# Editing a nanobody against UPF0248 protein DRO23_05000

The starting design is a 122-residue nanobody with no well-defined way of sitting on its target, the UPF0248 protein DRO23_05000 from Thermoprotei. None of these binders has been made or tested, and every structure and outcome is computed.

Target sequence: MKKSAIRETLNRLLWDPKYKHSREHVIEYKHRENSREVIKKIYIKDIISIGGWYIIVKCGEREKVVPFHRITRIISQEGRVLWAKA

Starting design: QVQLVESGGGLVQAGASLRLSCAASGSFFNAYVPIPGWYRQAPGKQRELVAAIEDDDGDTNYADSVKGRFTISRDRAKNMVYLQMNSLKPEDTAVYYCNFLHRSSSGFTSSWGQGTQVTVSS

Residues are numbered sequentially along each chain, not by an antibody scheme. Every edit is made in the binder, and each design is compared with the template, the best design so far.

## Design 1

Is L101F+S110F likely to strengthen binding?

Prediction: No, it probably weakens it. Both edits put aromatic rings into CDR3. The binder has no reliable placement before or after, so contacts cannot explain the loss. The starting design remains the template.

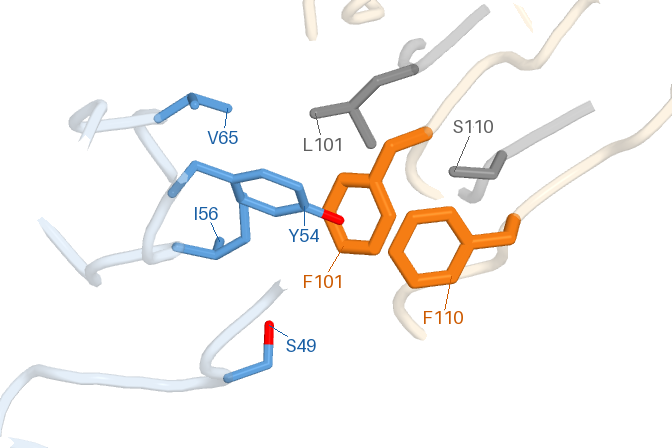
L101F+S110F with target S49, Y54, I56 and V65, showing old side chains in gray, new ones in orange and target residues in blue. Throughout, dashed lines are the polar contacts of just the one model drawn; a bond that most other predictions lack is treated as absent in the text.

## Design 2

Is Y32E+R103G better, worse or the same as the template for binding?

Prediction: About the same. CDR1 trades a ring for an acid and CDR3 gives up a positive charge. The binder still finds no settled position, and neither edit is kept.

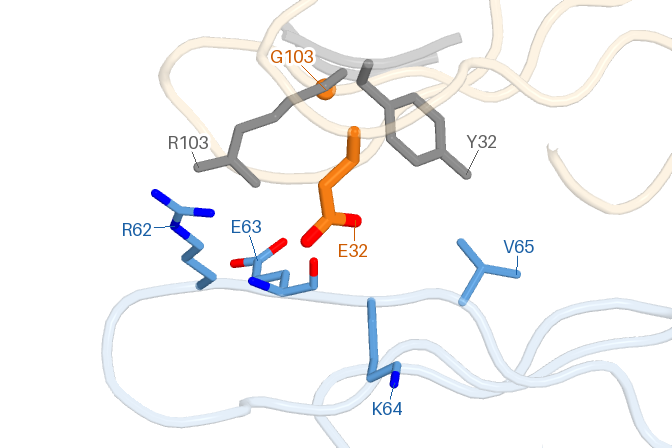
Y32E+R103G with target R62, E63, K64 and V65.

## Design 3

Would L101F+R103E bind better or worse than the template?

Prediction: Worse. CDR3 gains a ring and has a charge reversed, with the binder's placement still uncertain. Both designs containing L101F fare worse, but neither tests it alone. The template is unchanged.

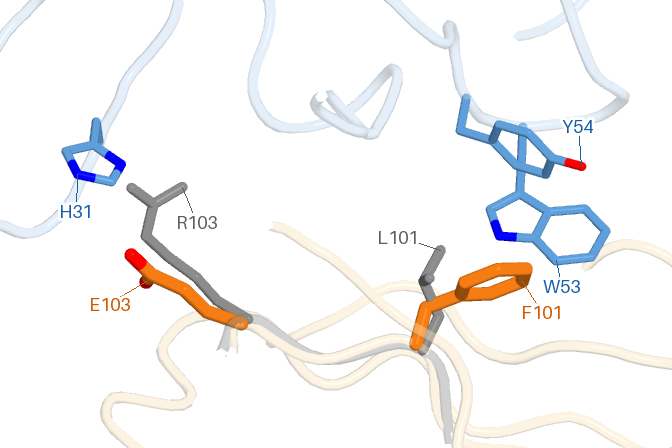
L101F+R103E with target H31, W53 and Y54, the old binder overlaid on the new pose.

## Design 4

Does P34I+D56A help or harm binding?

Prediction: It helps, and the binder now takes up a defined pose. In CDR1, I34 lightly brushes target I56 and V65, while A56 in CDR2 makes no lasting contact. Replacing proline may let CDR1 fit this hydrophobic surface, though removing the acid could matter too. This design becomes the template.

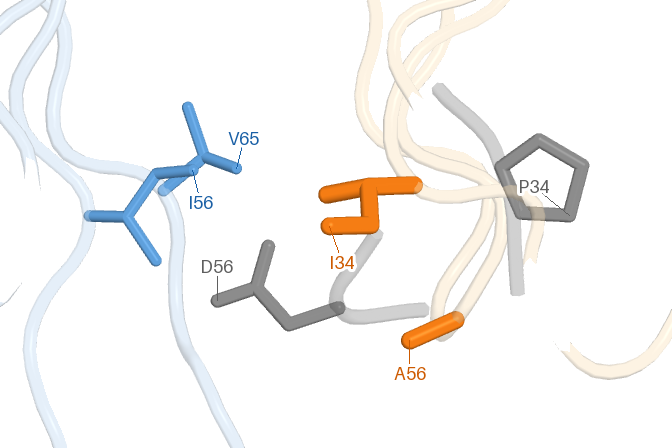
P34I+D56A with target I56 and V65, the old binder overlaid on the new pose.

## Design 5

Is I34L+L101E beneficial, detrimental or neutral?

Prediction: Detrimental. In the template, I34 grazes target I56 and V65, and L101 rests against target Y54. After the edits, the pose is uncertain again. A charge may be unwelcome beside that ring, but the reshaped side chain at 34 could share the blame. Both edits are dropped.

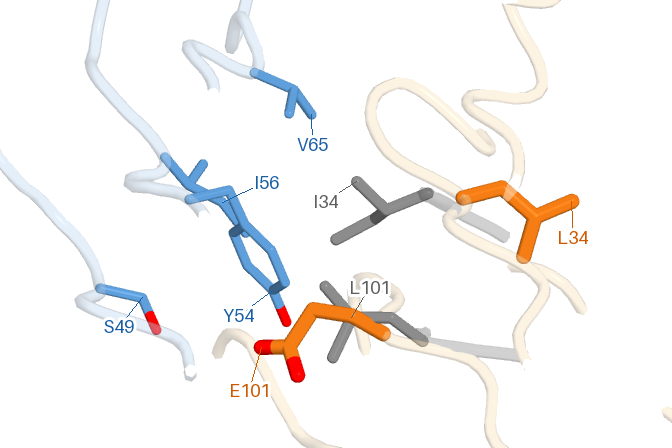
I34L+L101E with target S49, Y54, I56 and V65.

## Design 6

Is I34T+D59N likely to strengthen binding?

Prediction: No, it probably weakens it greatly. The binder loses its defined placement. Threonine keeps isoleucine's branching but brings a hydroxyl toward target I56 and V65, plausibly a poor match. D59 in CDR2 has no steady partner in the template, so contacts do not reveal what losing its charge costs. The template stays.

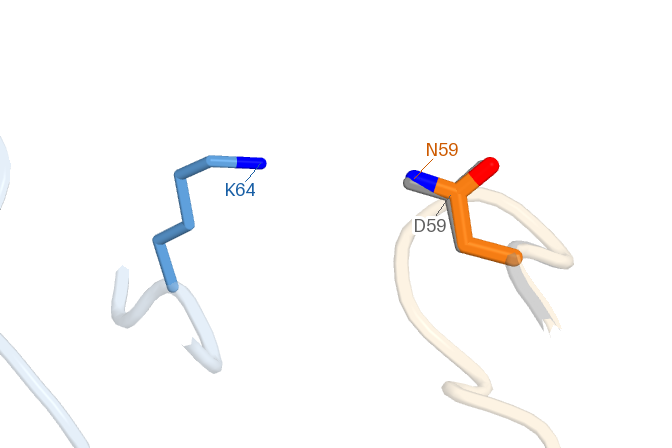
D59N with target K64, the variant overlaid on the template's pose.

## Design 7

Is E54R+R103K better, worse or the same for binding?

Prediction: Far worse. In the template, E54 of CDR2 lies against target V65, and R103 forms a salt bridge with target E63. The variant has no dependable pose. Arginine at 54 may be repelled by nearby target K64, and lysine may not reproduce the reach of R103. Neither edit is retained.

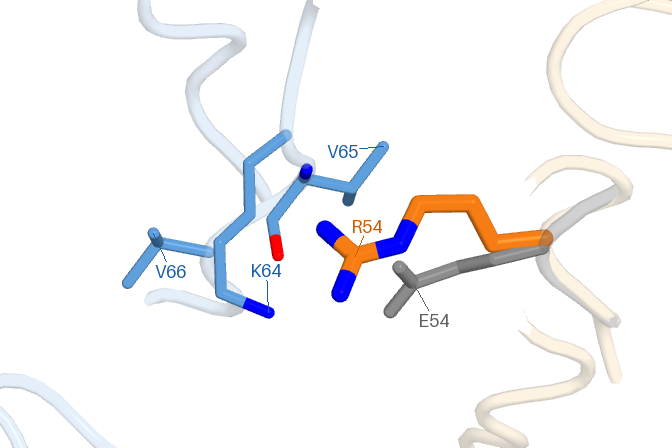
E54R with target K64, V65 and V66, the variant overlaid on the template's pose.

## Design 8

Would E54W+L101W bind better or worse than the template?

Prediction: Much worse. Tryptophans replace the side chains that meet target V65 and Y54, and no clear pose remains. Although those partners are hydrophobic, there may be too little room for such large rings. The template stands.

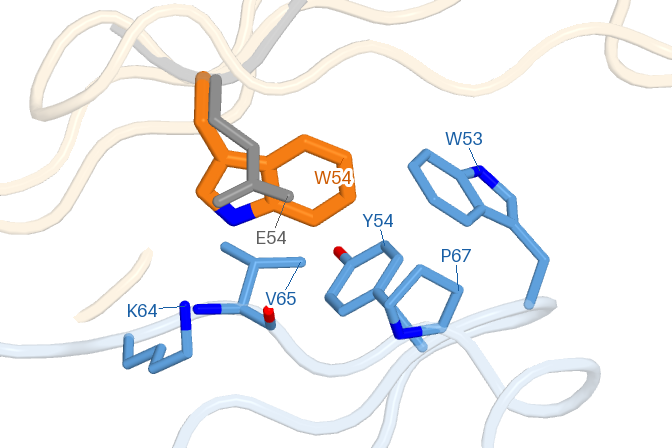
E54W with target W53, Y54, K64, V65 and P67, the variant overlaid on the template's pose.

## Design 9

Does R103N+F108Y help or harm binding?

Prediction: It harms it. Neutral N103 loses the salt bridge to target E63. Where F108 in CDR3 covers target I48, S49 and I56, Y108 keeps only I56 and hydrogen-bonds to E63 instead.

The pose shifts: binder D59 gains a salt bridge to target R70, but binder I35 leaves target Y54 and binder E54 leaves target V65. The new polar contacts apparently do not repay the losses, and the edits are discarded.

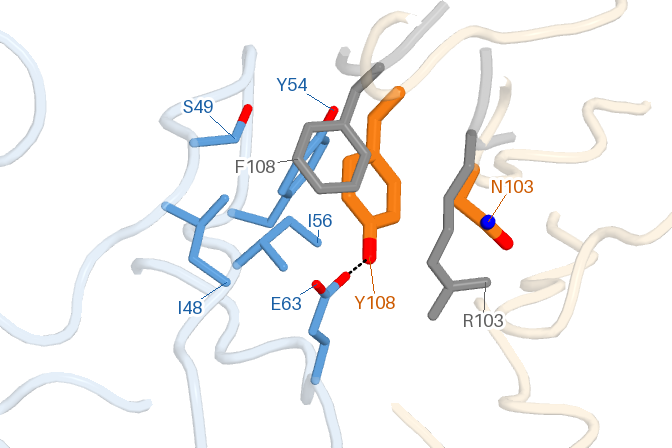
R103N+F108Y with target I48, S49, Y54, I56 and E63.

## Design 10

Which label fits I34F+I35P: beneficial, detrimental or neutral?

Prediction: Strongly detrimental. I35 in CDR1 normally nestles against target W53, Y54 and V65, with I34 at the edge of that patch. The edited binder has no settled placement. Proline may distort the backbone, and phenylalanine may crowd the edge. The template is kept.

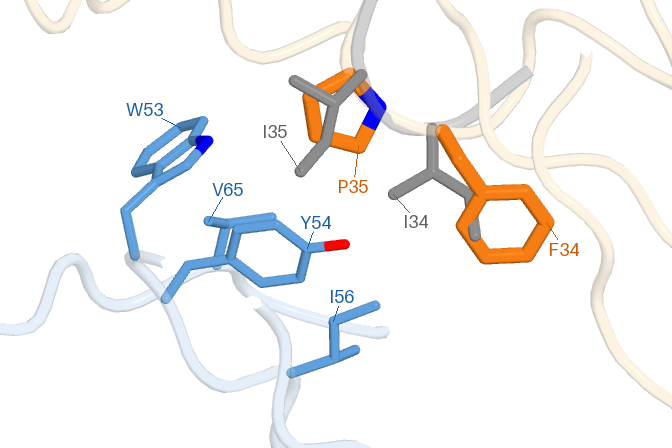
I34F+I35P with target W53, Y54, I56 and V65, the variant overlaid on the template's pose.

## Design 11

Is Y32R+E54D likely to strengthen binding?

Prediction: Yes, likely. D54 keeps the contact E54 makes with target V65, adds a hydrogen bond to its backbone and forms a salt bridge with target K64. Binder D57 and D59 also pair with K64, and D59 with target R70.

The shorter acid seems to seat CDR2 better against these positive charges. Position 32 has no steady contact before or after, though a contribution from it cannot be excluded. Both edits enter the template.

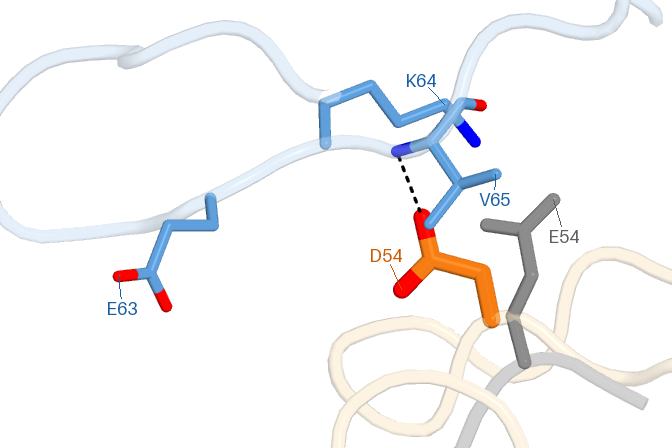
E54D with target E63, K64 and V65.

## Design 12

Is A52I+N61S better, worse or the same as the template for binding?

Prediction: Far worse. In the template, both CDR2 residues lean on target W53, and N61 also meets target P67 and hydrogen-bonds to target H69. The edits leave the pose unresolved. Isoleucine may be too big for alanine's space, and serine too short to reach H69. Neither is carried forward.

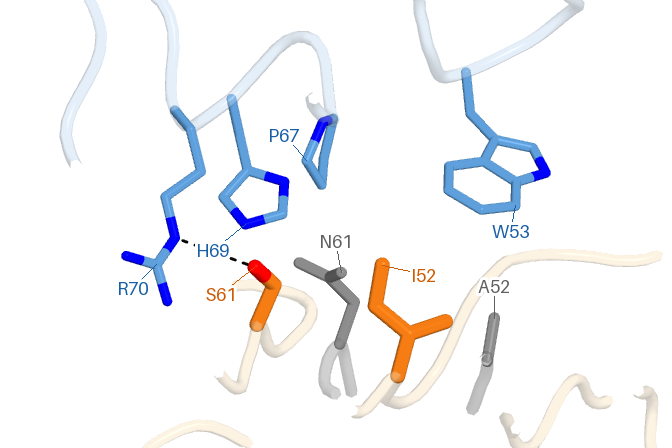
A52I+N61S with target W53, P67, H69 and R70.

## Design 13

Would I34Y+I35F bind better or worse than the template?

Prediction: Much worse. I34 skims target I56, E63 and V65, while I35 sits against target W53, Y54 and V65. With rings at both positions, the binder no longer docks in a defined way, which suggests crowding. The template is unchanged.

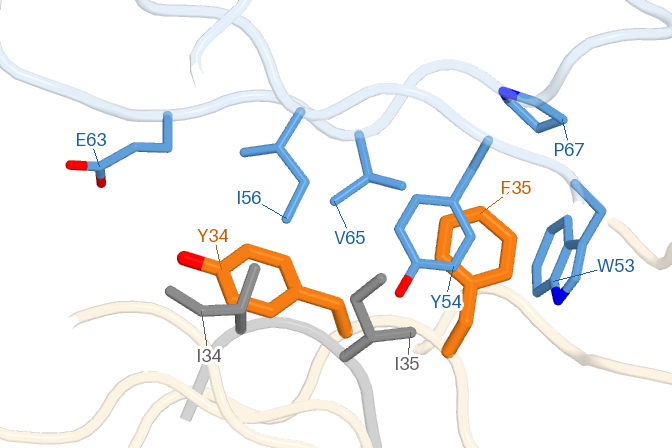
I34Y+I35F with target W53, Y54, I56, E63, V65 and P67.

## Design 14

Does I35L+G107R+F108I help or harm binding?

Prediction: It helps. L35 keeps the same partners, target W53, Y54 and V65. In CDR3, I108 holds target I48 and I56 but lets go of S49, and position 107 stays without a regular partner.

Elsewhere, binder I34 settles against target E63, binder D57 against target K64 and binder L101 against target I56. The reshaped hydrophobic side chains may permit a closer fit, but no single edit can be credited. All three join the template.

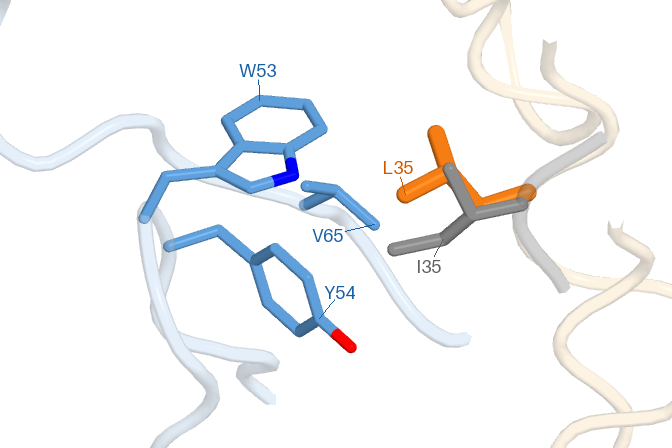
I35L with target W53, Y54 and V65.

## Design 15

Is R32P+L35F beneficial, detrimental or neutral?

Prediction: Strongly detrimental. In this template, R32 forms a salt bridge with target E63 and lies against target R62 despite their like charges. Proline loses both contacts.

F35 still meets target W53, Y54 and V65, and framework Y39 gains contact with W53. However, binder N61 loses its hydrogen bond to target H69, binder L101 leaves target I56 and binder I108 leaves target I48. The ring may wedge the surfaces apart, or proline may reshape CDR1. Both edits are dropped.

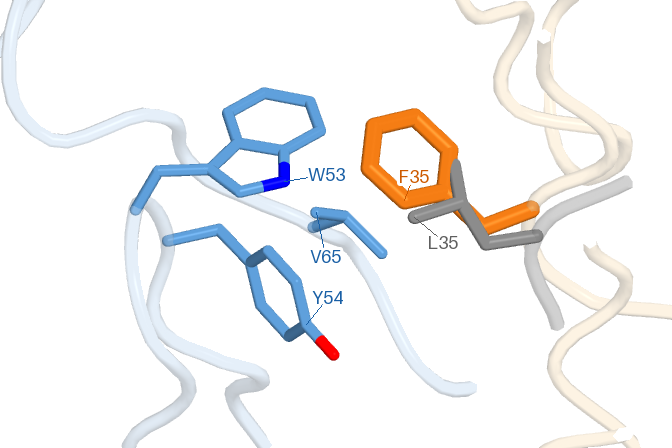
L35F with target W53, Y54 and V65.

## Design 16

Is A56L+L101V likely to strengthen binding?

Prediction: Yes, likely. Binder A56 only grazes target R62 and E63, whereas L56 lies against target R62 and K64, whose long hydrocarbon stems can suit a leucine. V101 touches target Y54 and I56 more lightly than L101, while binder I34 now presses on target I56. The gain may come from the added CDR2 packing, the extra room at 101, or both. The edits are kept.

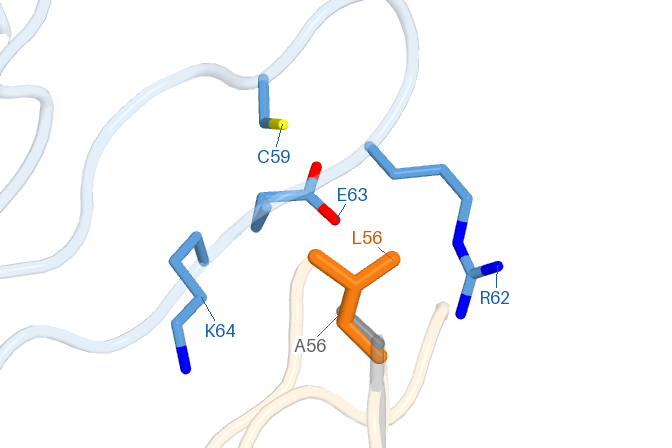
A56L with target C59, R62, E63 and K64.

## What does this target want from a binder?

Design 16 is the best overall, with a well-defined modelled interface and far better predicted binding than the start. It carries Y32R+P34I+I35L+E54D+D56L+L101V+G107R+F108I.

Final design: QVQLVESGGGLVQAGASLRLSCAASGSFFNARVILPGWYRQAPGKQRELVAAIDDLDGDTNYADSVKGRFTISRDRAKNMVYLQMNSLKPEDTAVYYCNFVHRSSSRITSSWGQGTQVTVSS

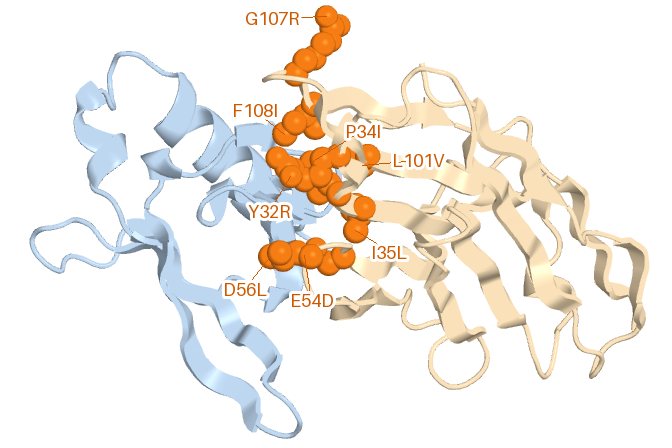
The final complex, with the target pale blue, the binder pale orange and side chains that differ from the start as orange spheres.

The predictions favor medium-sized aliphatic side chains on the target's hydrophobic strands. Binder L35 meets target W53, Y54 and V65, binder I34 meets target I56, and binder I108 covers target I48, S49 and I56. Target W53 is also surrounded by the binder's small A52, its N61 and its framework residues Y39 and L49.

They also favor an acidic CDR2. Binder D54, D57 and D59 pair with target K64, D59 reaches target R70, and binder L56 adds packing on target R62 and K64. Binder N61 hydrogen-bonds to target H69 and R70, while binder R32 and R103 supply the positive charge for target E63.

The predictions argue against aromatic rings at binder positions 34, 35 and 101, proline at 32, 34 or 35, arginine or tryptophan at 54, and replacing R103 once it pairs with target E63. Because edits always come in combination, these are trends rather than verdicts on single residues.